The binder covered a β-sheet face and its adjoining loops on a DUF3168 domain-containing protein from an unclassified Mesorhizobium, a surface where exposed aromatic side chains lay among arginines and glutamates. All structures were models, and every effect on binding was computed rather than measured.

Target sequence: MPDYAGAKAAIRERFEDGWADRTRIAFINEDPEQPWPPKRDSGGPAPWTLIEIKGSGSGIWTFGTDGNRGWRYDGVILAHIYTPVGEGTDEADELAVAAGEIYRAAKFYDDVEGYYVRTLAPEVLDGEDGDEDGKWFVTTMTVEFTYWHRG

Starting binder sequence: SKSLEELVIDAAQDVEDELWDIILEFQNGKISLAQTRAKIDGAFARHARRFERILATSDDNALKALLRRQNRGFVANTRRLMQYLIEKQLRQ

The predicted pose of the binder on its target:
Amino acid sequence: MPDYAGAKAAIRERFEDGWADRTRIAFINEDPEQPWPPKRDSGGPAPWTLIEIKGSGSGIWTFGTDGNRGWRYDGVILAHIYTPVGEGTDEADELAVAAGEIYRAAKFYDDVEGYYVRTLAPEVLDGEDGDEDGKWFVTTMTVEFTYWHRG
Amino acid sequence: SKSLEELVIDAAQDVEDELWDIILEFQNGKISLAQTRAKIDGAFARHARRFERILATSDDNALKALLRRQNRGFVANTRRLMQYLIEKQLRQ
Repeated sequence: MPDYAGAKAAIRERFEDGWADRTRIAFINEDPEQPWPPKRDSGGPAPWTLIEIKGSGSGIWTFGTDGNRGWRYDGVILAHIYTPVGEGTDEADELAVAAGEIYRAAKFYDDVEGYYVRTLAPEVLDGEDGDEDGKWFVTTMTVEFTYWHRG
Repeated sequence: SKSLEELVIDAAQDVEDELWDIILEFQNGKISLAQTRAKIDGAFARHARRFERILATSDDNALKALLRRQNRGFVANTRRLMQYLIEKQLRQ
């Protein structure tokens, strides 16, 4: 039966399937494959993307009684695009837009009636010099999602 | 046949689907802010009538009272979400 862990895995899988090797991908609390960070063929640093899935906690909603409930989980998907400092904003913006298009107006994880994930329109935020060691420019895409669960 | 709970959950999922489509139309520039608010109000009004028609099929007053409380919370929370998404779009 579908569950919230499966919904998060489906969100992750959708990104992996749609990302088409644009960058290496990192996930929260996972060690990425070495070598890391990625390098361009020229030897300089290459872009990479961190995917974060945050539940609202307070957005959990329920209808019904024990054994006959509907649950709505609300959350946000963030794709943090890391590009080398000093290379402008064009590549970062193109990557963030592409990340957003993966989730634009999607409905998935919906093979079982009454269970699904929906995502809305993405937002691309202006990038910032952002990480603690000063080597990366960070541009973030956000998109809201809901997950409906029965049980 | 579906339980009273299943029927109201189906109704909630249906109105949410309609509301998401309305928000997407607004975000895609297809409808104005005023049209968006009117469509949202219309969707909730139709939901309210459907919800009460469902409850009217049952004599279980305790269950009906519980489901009415849950529906008020659902509607209030979902309206807040719709307003948040509208405000997010207007900032862009």

The 92-residue minibinder met this surface mainly through helices 1 and 3. Each variant was built on, and compared with, the running best. Mutations always refer to the binder.

E16T/W20F/N61E changed two helix 1 contacts and the noncontacting N61. E16 had formed a salt bridge with target R72 and a hydrogen bond with W148, while W20 lay against target R118, L120 and T146. The variant was predicted to be beneficial and became the running best. T16 hydrogen-bonded to target R72 and F20 kept the tryptophan's partners, suggesting that smaller side chains sufficed.

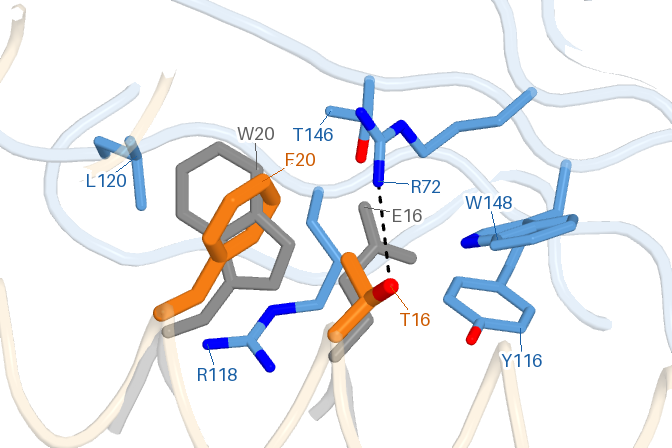
W20F and E16T near target R72, R118, L120, T146 and W148, with old side chains gray, new ones orange and target residues blue. The close-ups each come from a single predicted structure, whose polar contacts are dashed; the text counts only contacts that most of the models share.

In N77D/T78Y/Q92K, the original residues had hydrogen-bonded to target W61 (N77) and R72 (T78) or touched target E123 (Q92). This combination was predicted to be severely damaging. D77 and Y78 both engaged target R72, but binder F74 lost target W148 and binder Y84 lost target E144. The bulky tyrosine may have displaced helix 3.

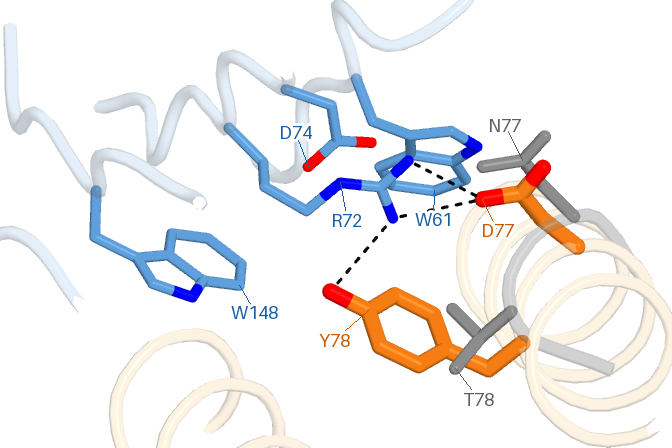
N77D and T78Y near target W61, R72, D74 and W148.

I23M/K30E replaced residues that had no persistent contact with the target. It was predicted to be advantageous and was carried forward as the running best. M23 reached target L120 while E30 stayed unengaged, so added hydrophobic contact from the longer methionine was the likelier explanation.

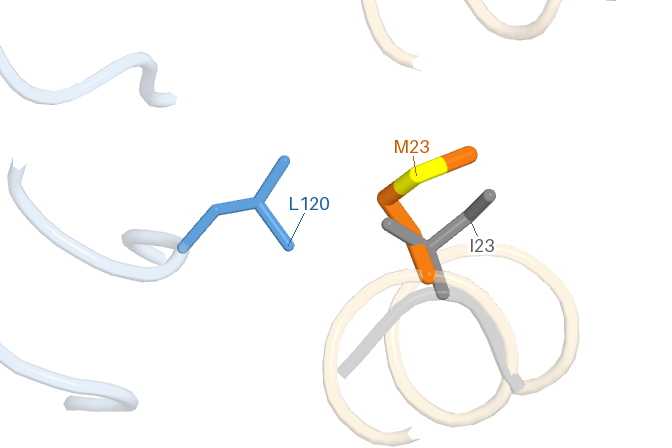
I23M beside target L120.

A12S/Q70G altered A12, which rested against target F63 and W148, and Q70, which touched target F63 and hydrogen-bonded to the G64 backbone. The prediction was neutral. Both replacements only grazed the target, implying that the original contacts were dispensable.

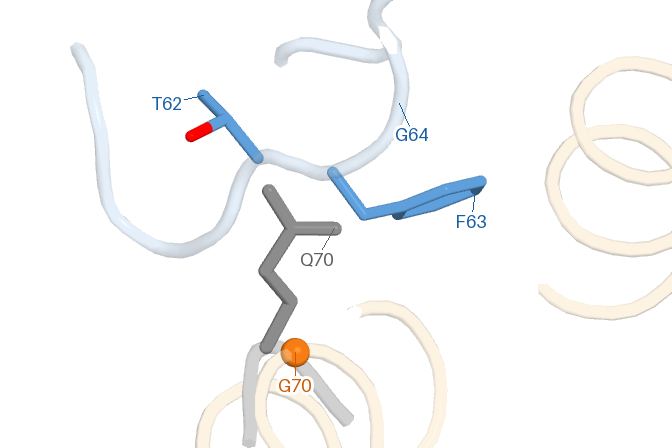
Q70G near target T62, F63 and G64.

E5L/E6D/D17E acted along helix 1. E5 had hydrogen-bonded to target T65, E6 had brushed target R150, and D17 had held target Y116 and R118 through hydrogen bonds and a salt bridge. The set was predicted to be harmful. L5 gave up the hydrogen bond, and E17 kept the salt bridge but lost a backbone-mediated bond to target R118. Binder M23 also left target L120, so the longer acid may have shifted the helix.

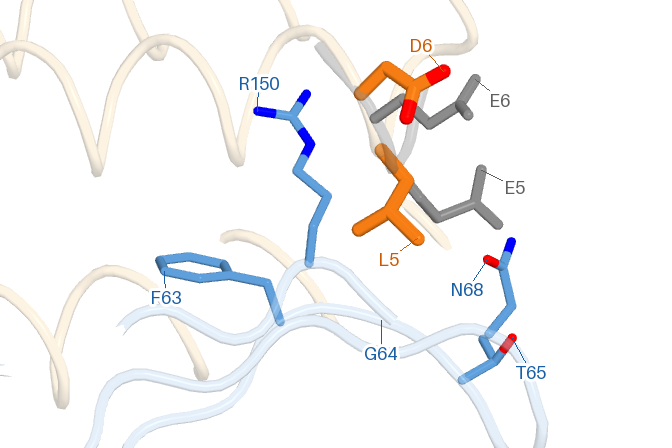
E5L and E6D near target F63, G64, T65, N68 and R150.

L24D/Q70M removed a leucine nestled against target A105, L120 and A121, along with the glutamine beside target F63. It was predicted to be deleterious. M70 still touched target F63, without the hydrogen bond to G64, but D24 scarcely met its patch. Since glycine had been tolerated at position 70, placing a charge against nonpolar residues was the more probable cost.

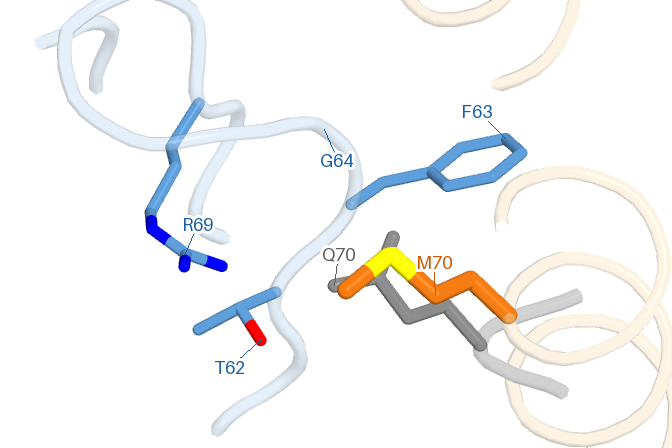
Q70M near target T62, F63, G64 and R69.

Before T16D/N71T, T16 had contacted target R72 and W148, and N71 had leaned on target F63. The pair was predicted to be damaging. D16 gained a salt bridge to target R72, while T71 nearly lost F63 and binder D17 loosened against target Y116. An acid at position 16 apparently offered no net advantage, although neither mutation was isolated.

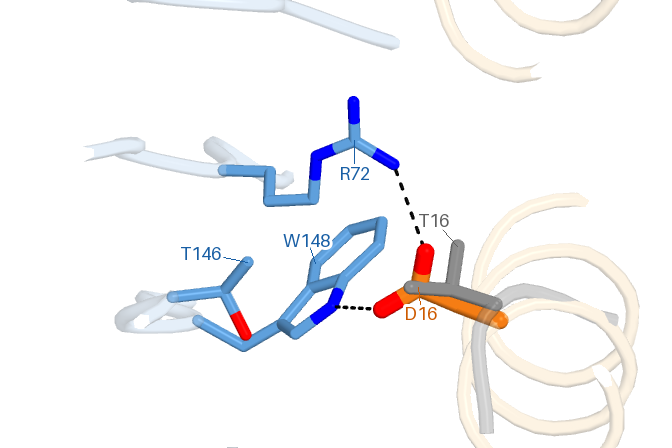
T16D near target R72, T146 and W148.

V8A/G73D/N77D involved V8, which touched target F63, the noncontacting G73, and N77, now only faintly touching target R72. These mutations were predicted to be harmless. A8 retained slight contact and neither aspartate engaged the target, suggesting that all three positions were peripheral.

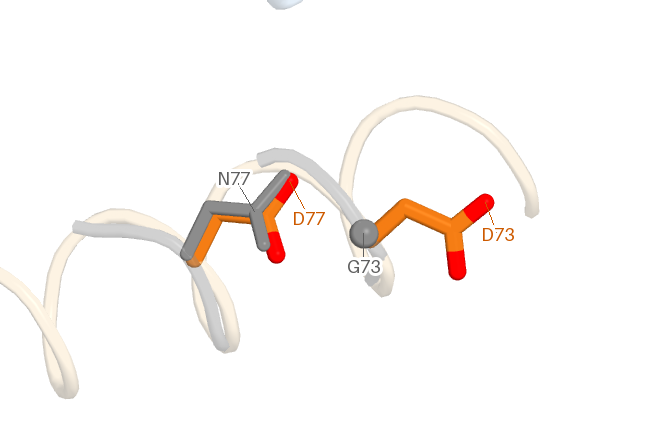
N77D and G73D, with no target residue close enough to be drawn.

Q13R/Q92K replaced Q13, which hydrogen-bonded to target R150 and the G114 backbone amid Y116 and W148, and Q92, by now hydrogen-bonded to target E123. A harmful effect was predicted. R13 kept the backbone bond but brought positive charge close to target R150, and K92 largely let go of E123. Both repulsion and lost hydrogen bonds could have contributed.

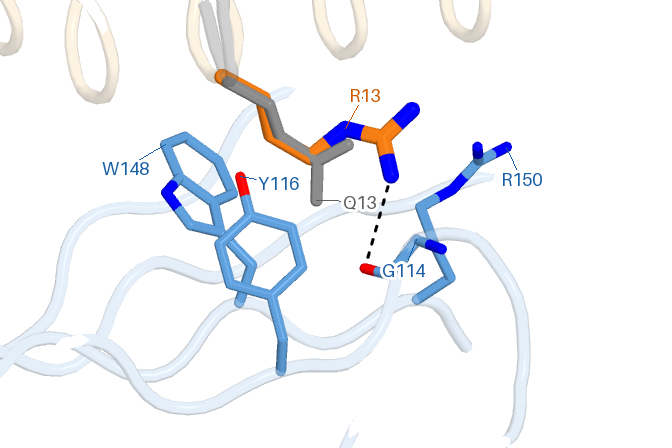
Q13R near target G114, Y116, W148 and R150.

E5D/E6D/F20Y shortened the acids beside target T65 and R150 and added a hydroxyl to the ring lying on target R118, L120 and T146. The variant was predicted to be tolerated. D5 preserved the glutamate's contacts, D6 hydrogen-bonded to target N68, and Y20 bonded to target T146. The new bonds perhaps only repaid the cost of shedding water.

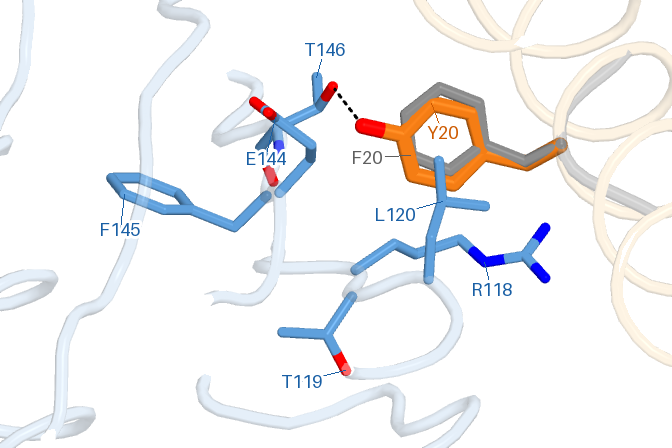
F20Y near target R118, T119, L120 and T146.

D17R/F51L/Q70N changed the acid anchored to target Y116 and R118, a helix 2 residue skimming target F63, and the glutamine bonded to target G64. The predicted effect was deleterious. N70 reproduced the glutamine's contacts and L51 made none, whereas R17 lost target Y116 and the salt bridge. Charge reversal beside target R118 was the likely cause.

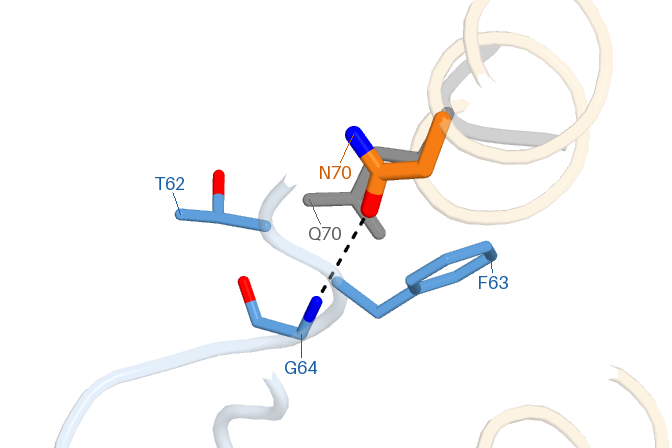
Q70N near target T62, F63 and G64.

For E6A/Q27M/N71Q, the earlier contacts were a faint one to target R150 (E6), a hydrogen bond to the target A121 backbone (Q27), and packing against target F63 (N71). The outcome was predicted to be neutral. Q71 kept its partner, and M27 gained target L120 as binder M23 lost it, possibly an even exchange.

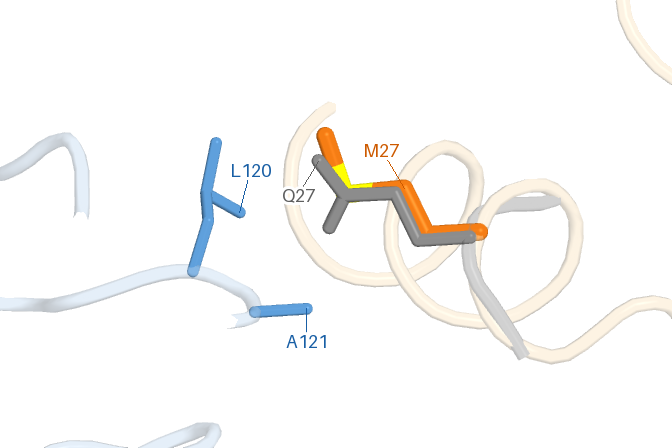
Q27M beside target L120 and A121.

I9T/D10E/D17E replaced an isoleucine seated among target F63, R69, G70 and R150, and lengthened the aspartates paired with target R150 and R118. It was predicted to be strongly deleterious. Both salt bridges survived, but T9 made only marginal contact and E10 approached the like-charged target E113. Lost nonpolar packing and repulsion probably compounded any cost of D17E.

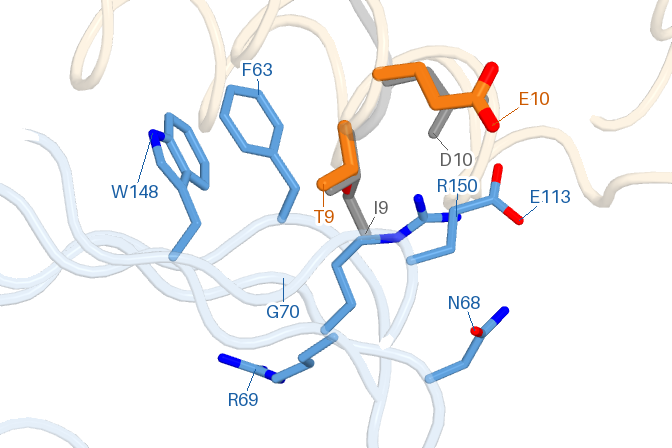
I9T and D10E near target F63, R69, G70, E113 and R150.

L24A/L66N/Q70F altered the leucine on target A105, L120 and A121, another at the fringe of target G64 and T65, and the glutamine beside target F63. The prediction was that this would be very harmful. F70 lay against target W61 and F63, but A24 hardly reached A105, and binder M23 lost target L120. Uncovering this hydrophobic patch plausibly mattered, though the other mutations may have added to the loss.

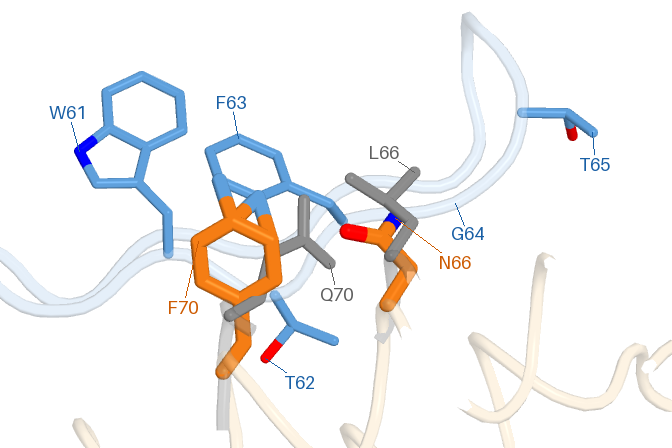
Q70F and L66N near target W61, F63, G64 and T65.

Q13Y/D17W/F74E put aromatics in place of the residues bonded to target G114, R150, Y116 and R118, and an acid in place of the ring against target F63 and W148. This exchange was predicted to be damaging. Y13 and W17 touched target Y116 but lacked the original side-chain bonds, while E74 paired with target R72 and left W148. Ring contacts seemed a poor substitute for the polar network.

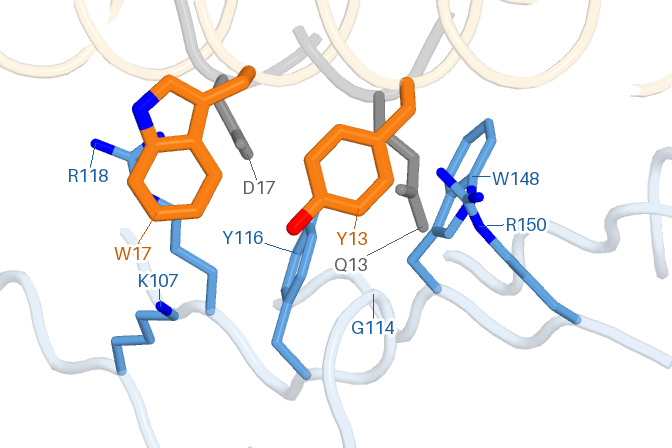
Q13Y and D17W near target G114, Y116, R118, W148 and R150.

A34D/H47F/E61N changed positions that lacked lasting target contact, and was predicted to be harmless. The replacements also stayed clear of the target. Because position 61 reverted to asparagine, the earlier gain probably owed little to N61E.

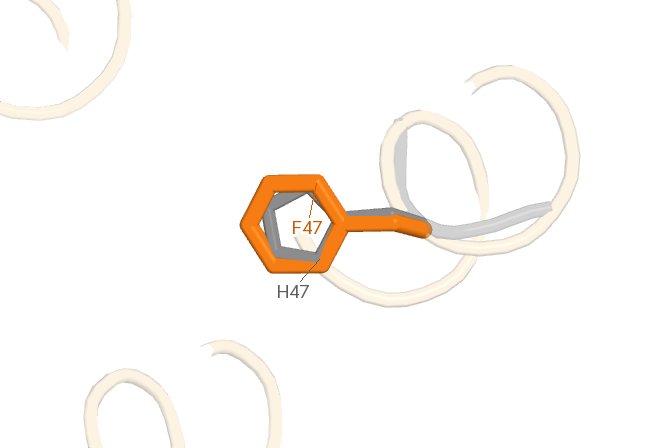
H47F, with no target residue close enough to be drawn.

The best design overall carried E16T/W20F/I23M/K30E/N61E. It was predicted to bind far better than the starting design, with a confidently modelled interface.

Final binder sequence: SKSLEELVIDAAQDVTDELFDIMLEFQNGEISLAQTRAKIDGAFARHARRFERILATSDDEALKALLRRQNRGFVANTRRLMQYLIEKQLRQ

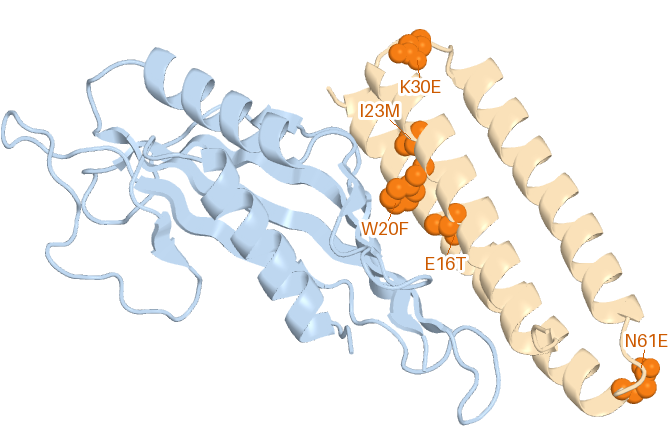
The final complex, with the target pale blue, the binder pale orange and side chains that differ from the start as orange spheres.

Although no mutation was tested alone, the predictions favored a helix 1 that spanned two nonpolar patches. Binder I9 served the one around target F63, while F20 (or tyrosine), M23 and L24 covered the one around target L120. Between them, the predictions favored short acids at binder positions 10 and 17 for target R150 and R118, glutamine at 13, and threonine at 16 beside target R72. On helix 3, the best design retained F74 against target F63 and W148, T78 at target R72, and Y84 and K88 at target E144.

Binder positions 8, 12 and 70 accepted smaller residues. The predictions argued against positive charge at 13 or 17, any tested replacement of D17, small or polar residues at 9 or 24, and possibly bulk at 78 or lysine at 92. New salt bridges to target R72 appeared only in variants predicted to bind less well, and did not make up for contacts lost elsewhere.